# A nanobody against a helical face of a UPF0033 protein

A methionine, with its long, flexible, sulfur-containing side chain, sits on a helix of the target, a UPF0033 domain-containing protein from Thermoproteaceae. Leucines and an arginine lie nearby, so this surface offers both hydrocarbon and charge.

Target sequence: MEIIDVSGQQCPDPLKNVASVLANAPSGARFKIITDDYVCYMMLRRLMALNDVKILEADEGGPYTLVVEK

Starting nanobody (VHH): EVQLVESGGGLVQPGGSLTLSCAASGFPGVILEMAWYRQAPGKKRELVAGIAILGSTKYMDSVKGRFTISRDNAKNSVYLQMNSLRAEDTAVYYCATELFSGGRELFVWGQGTLVTVSS

Computed backbone of the complex, before any changes:
Amino acid sequence: MEIIDVSGQQCPDPLKNVASVLANAPSGARFKIITDDYVCYMMLRRLMALNDVKILEADEGGPYTLVVEK
Amino acid sequence: EVQLVESGGGLVQPGGSLTLSCAASGFPGVILEMAWYRQAPGKKRELVAGIAILGSTKYMDSVKGRFTISRDNAKNSVYLQMNSLRAEDTAVYYCATELFSGGRELFVWGQGTLVTVSS
Repeated sequence: MEIIDVSGQQCPDPLKNVASVLANAPSGARFKIITDDYVCYMMLRRLMALNDVKILEADEGGPYTLVVEK
Repeated sequence: EVQLVESGGGLVQPGGSLTLSCAASGFPGVILEMAWYRQAPGKKRELVAGIAILGSTKYMDSVKGRFTISRDNAKNSVYLQMNSLRAEDTAVYYCATELFSGGRELFVWGQGTLVTVSS
């Protein structure tokens, strides 16, 4: 499972990065995304919802993490 | 600043086809979804079709199987292929985008293009 850590970055650049990775990934690929910015975390969740990407796990305890499956 | 320019509207006979185009320019953030809405006289504006950045699509029930939305990310453009047009499809069609910029979700609308389906 590939880890995409964008801690220390503010959106929208992390959104572009994650969208590009997901666009090139095969169906069923899993990624762990880590961010320390709440606004960016919420935007990443919106990205997944709009594109029917499954959120398998979410941890908001700090840093924010999402495990997703294309 | 984000600008949306629609084209492709016009007069067409029932059963005919049209392709609507919308080009987005000047966007500083990420375009999460591009969509087509329409508004017929005396009616509320309604979502026709949407396409997300990874290609996931949605359609209103009355246009499924007749309309196809597509997206060209390199050109920042969205298209609506409309086939088997009916009189009830007559409306002003608006391109819309959902984007994130400056930490905010924004919706941007085009000026609209008129589609008239008439014998």

All structures and outcomes here are computed with a structural model and, though plausible, have not been checked by experiment. Residues are numbered sequentially along each chain, without an antibody numbering scheme. Each candidate is a mutation of the best nanobody so far, the incumbent, and is compared with it.

## Position 54 in CDR2

L54→H comes out behind the starting design in the prediction. Histidine puts a polar ring in place of an aliphatic side chain. Neither nanobody is placed reliably on the target, so contacts cannot explain the difference.

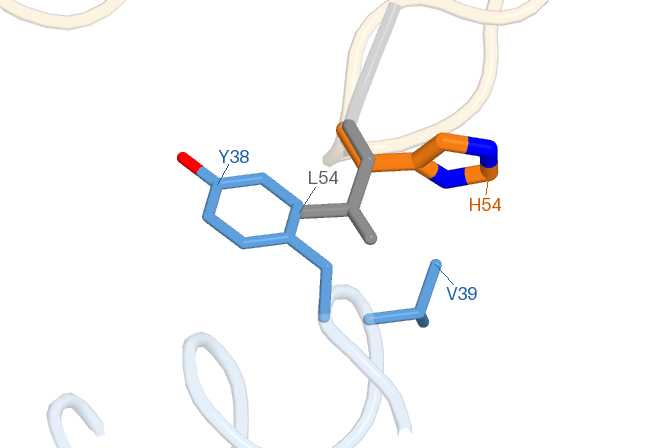
L54→H near target Y38 and V39, with the old binder laid onto the new pose, the old side chain in gray, the new one in orange and target residues in blue. These views use one predicted model apiece and draw its polar contacts as dashes; the text counts only contacts that most of the models share.

L54→Y is also predicted to impair binding. Tyrosine is larger and flatter than leucine and ends in a hydroxyl, but the binding geometry is again too uncertain to show which property matters. The starting design remains the incumbent.

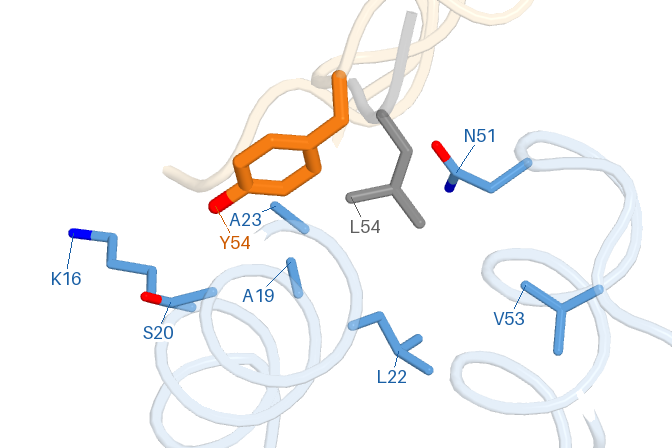
L54→Y with target residues including A19, L22, A23 and N51.

## CDR1 and CDR3 around target P12 and L15

V30→I is expected to enhance affinity greatly. Where the valine design had no dependable placement, this candidate docks with I30 of CDR1 against target P12, L15 and K16. Isoleucine keeps valine's β-branch and adds one carbon. That extra reach probably helps it meet a surface made of a proline ring, a leucine and the hydrocarbon stem of a lysine. The candidate becomes the incumbent.

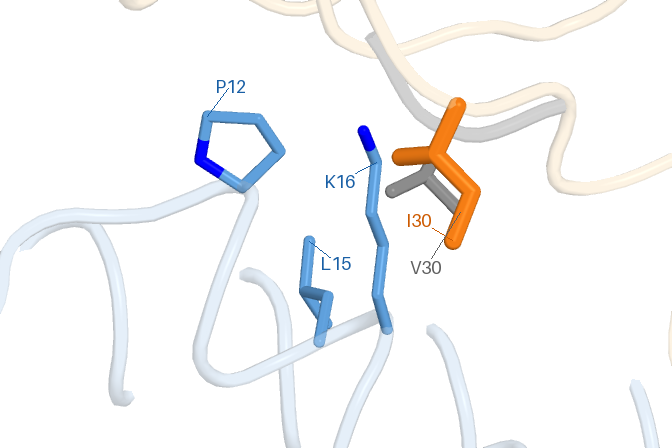
V30→I beside target P12, L15 and K16.

F100→L is computed to be strongly unfavorable. In the incumbent, F100 of CDR3 nestles among target C11 and P12, in a loop, and L15, V39 and M43, in helices. With leucine, the model no longer settles on a complex. Leucine is hydrophobic too, but it may lack the breadth to span this patch.

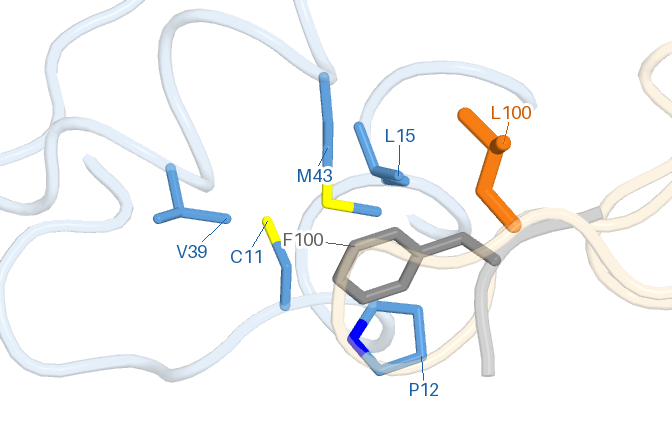
F100→L among target C11, P12, L15, V39 and M43.

F100→Y falls far behind in the prediction as well, and its placement is equally uncertain. Tyrosine retains the ring but brings a hydroxyl to a largely nonpolar patch, where it would probably lose its water without finding a good partner. Together, the two mutations suggest that the site needs both the size and the nonpolar tip of phenylalanine. F100 stays.

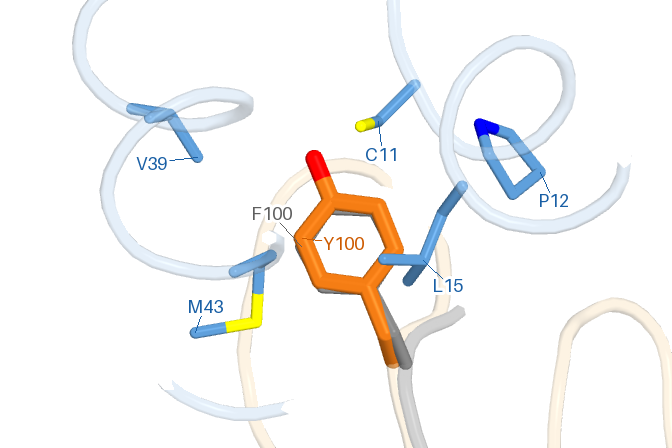
F100→Y among target C11, P12, L15, V39 and M43.

## CDR1 and CDR2 around target L50 and N51

L32→I is predicted to impair binding severely. L32 of CDR1 rests against target L50, whereas the isoleucine candidate cannot be docked with confidence. The two side chains are isomers, which points to shape as the cause: a branch next to the backbone may crowd the loop or misdirect the side chain's tip.

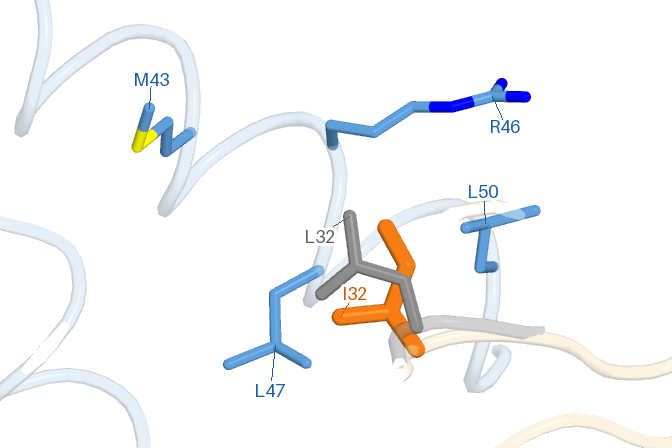
L32→I facing target M43, R46, L47 and L50.

The mutation L54→P is expected to reduce affinity. In the incumbent, L54 lies against target A19, L22, A23 and N51, and a backbone hydrogen bond links it to N51. The proline candidate adopts a different pose, with P54 on target M43. Proline has a short reach, restricts the backbone and lacks an amide hydrogen, any of which could disfavor the original arrangement.

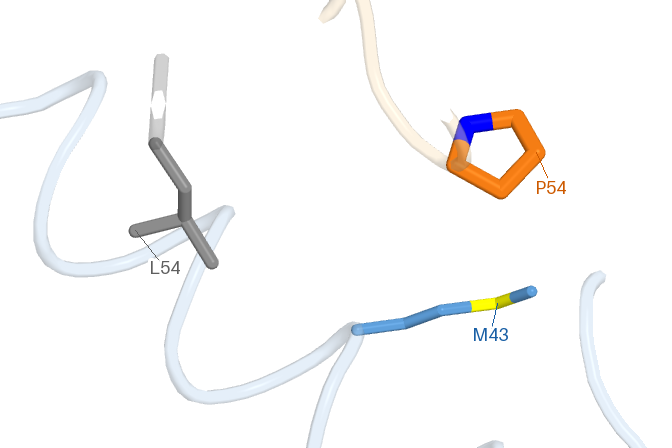
L54→P beside target M43, with the old binder laid onto the new pose.

With A52→G, the candidate comes out far behind in the prediction. The nanobody's A52, in CDR2, touches target L50, and without its methyl group no reliable complex emerges. Glycine may cost both a small hydrophobic contact and some backbone stiffness. The incumbent still carries only V30→I.

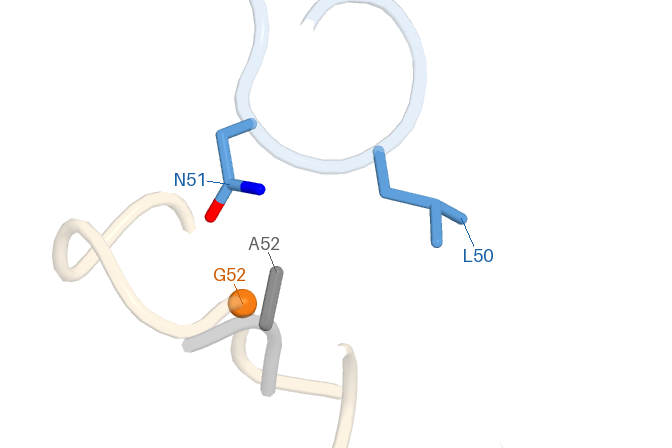
A52→G next to target L50 and N51.

L32→W is computed to be highly unfavorable. The leucine's contact with target L50 gives way to an uncertain placement of the whole nanobody. As with isoleucine, hydrophobicity alone seems insufficient, and the rigid indole may be too large for the space.

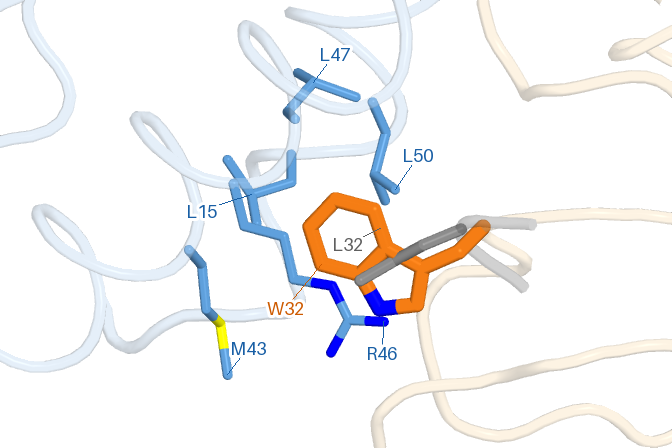
L32→W with target L15, M43, R46, L47 and L50.

## CDR3 beside target M43 and R46

E105→P is predicted to improve binding. E105 lies against target M43 and forms a salt bridge with target R46, while proline keeps only the methionine contact. A salt bridge near solvent often contributes little, because both charges are already well hydrated. Proline may more than repay the loss by steadying CDR3 and presenting a nonpolar ring to the methionine. The new incumbent is V30→I/E105→P.

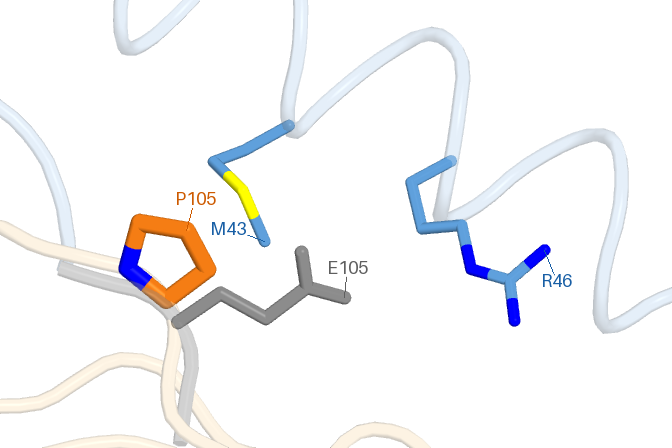
E105→P beside target M43 and R46.

## Side chains across the CDR loops

L54→I is expected to reduce affinity sharply. Leucine still meets target A19, L22, A23 and N51, with the backbone hydrogen bond to N51, but its isomer leaves the docking unresolved. Histidine, tyrosine and proline also trailed leucine, so this position appears to depend on leucine's particular length and branching.

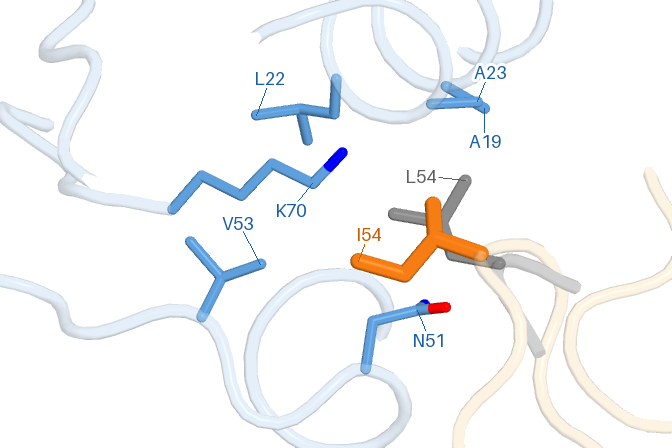
L54→I with target residues including A19, L22, A23 and N51.

L32→I, now made alongside P105, again lands far behind in the prediction. As before, leucine contacts target L50 and isoleucine yields no trustworthy pose. The change in CDR3 has evidently not made this CDR1 position more tolerant of isoleucine.

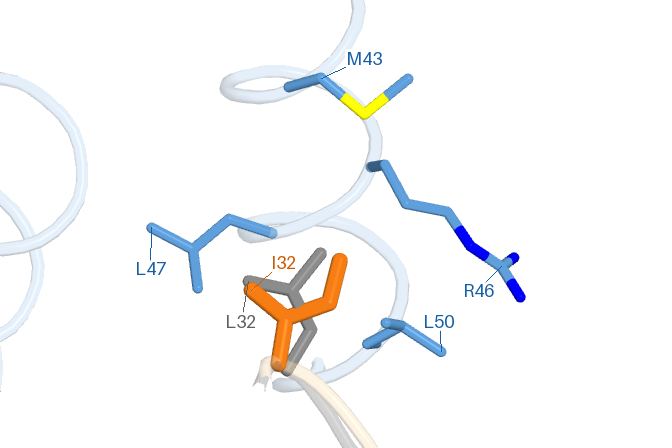
L32→I near target M43, R46, L47 and L50.

S101→W, in CDR3, is computed to be unfavorable. Neither serine nor tryptophan makes a consistent contact with the target, so the contacts offer no explanation. An effect on the loop that holds the neighboring F100 is one possibility.

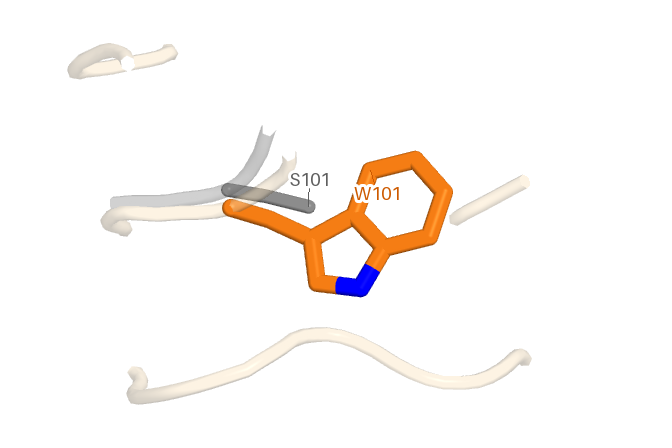
S101→W, with no target residue near enough to be drawn.

For L32→A, the model predicts a large loss of affinity. Alanine only grazes target L50, and the change reaches into CDR3: F100 leaves target C11, P12 and V39 and picks up target R46 and L47. This suggests that L32 helps hold the surrounding interface in register. Smaller, larger and differently branched replacements have each fared much worse, as expected of a closely fitted side chain.

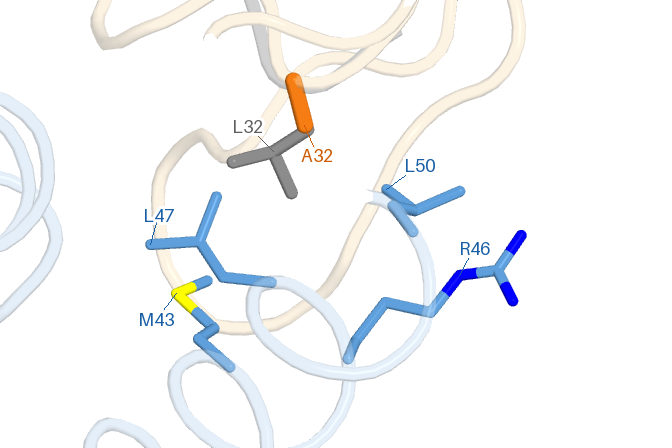
L32→A facing target M43, R46, L47 and L50.

P105→L is predicted to impair binding. Both residues contact target M43, as glutamate did, so that contact alone does not distinguish them. Proline's advantage over both a charged and a hydrophobic residue is consistent with a benefit from its constrained backbone. The incumbent remains V30→I/E105→P.

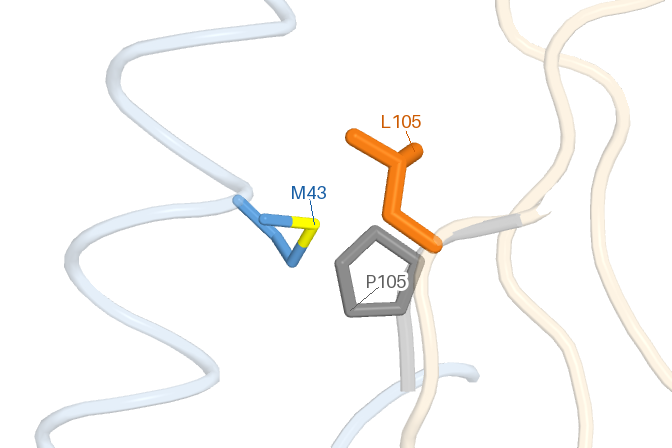
P105→L next to target M43.

## The CDR1 rim

P28→T comes out ahead in the prediction. Proline just brushes target P12, and threonine is in similarly faint contact with target K16. Elsewhere, the nanobody's A52 loses a contact with target N51. These changes do not account for the gain, though releasing proline's constraint might let CDR1 settle more comfortably. The mutation is kept.

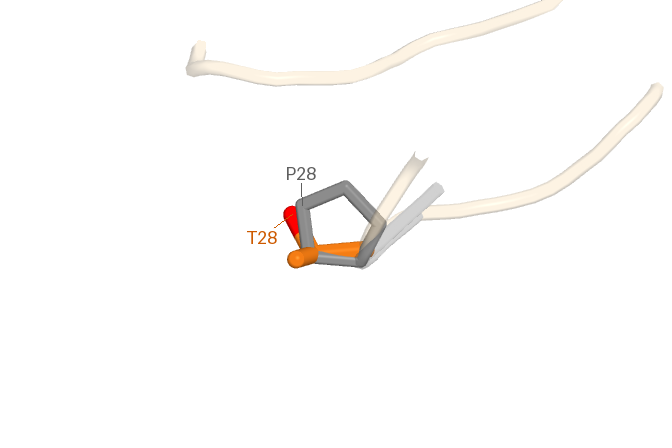
P28→T, with no target residue close enough to appear.

## The assembled interface

The best design is P28→T/V30→I/E105→P. It comes out far ahead of the start in the prediction, and its interface is modelled with moderate confidence.

Final sequence: EVQLVESGGGLVQPGGSLTLSCAASGFTGIILEMAWYRQAPGKKRELVAGIAILGSTKYMDSVKGRFTISRDNAKNSVYLQMNSLRAEDTAVYYCATELFSGGRPLFVWGQGTLVTVSS

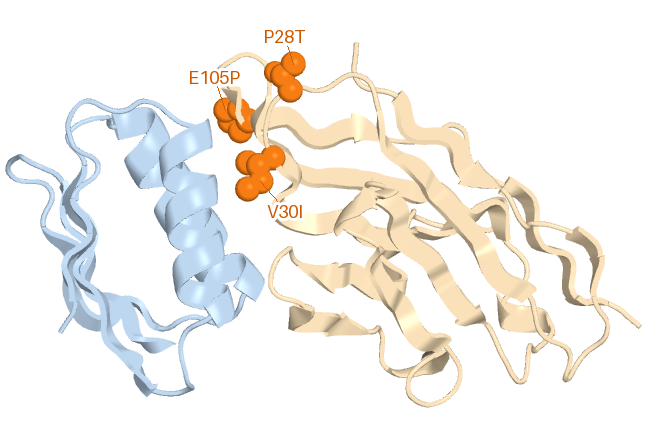
The final complex, with the target in pale blue, the nanobody in pale orange and the side chains that differ from the start as orange spheres.

The predictions favor a binder that meets this target with closely fitted nonpolar side chains. Phenylalanine at position 100 covers target C11, P12, L15, V39 and M43, and isoleucine at 30 reaches target L15 and K16. Leucine is preferred at 54, against target A19, L22, A23 and N51, and at 32, which in the final model rests on target M43 instead of L50. Alanine at 52 supplies a small contact with target L50. Proline is favored at 105, beside target M43, whereas threonine does better than proline at 28.

Polar residues complete the modelled interface. The nanobody's E98 forms a salt bridge with target R46, its S56 touches target N51 and hydrogen-bonds to target D52, and its E33 lies against target L50. None of these was varied, so their importance is untested.

The predictions disfavor shrinking F100 or adding a hydroxyl to it, reducing A52 to glycine, and placing tryptophan at 101. They also argue against resizing L32 or introducing a ring at 54. At both of these leucines, even the seemingly conservative exchange for isoleucine carries a large predicted cost.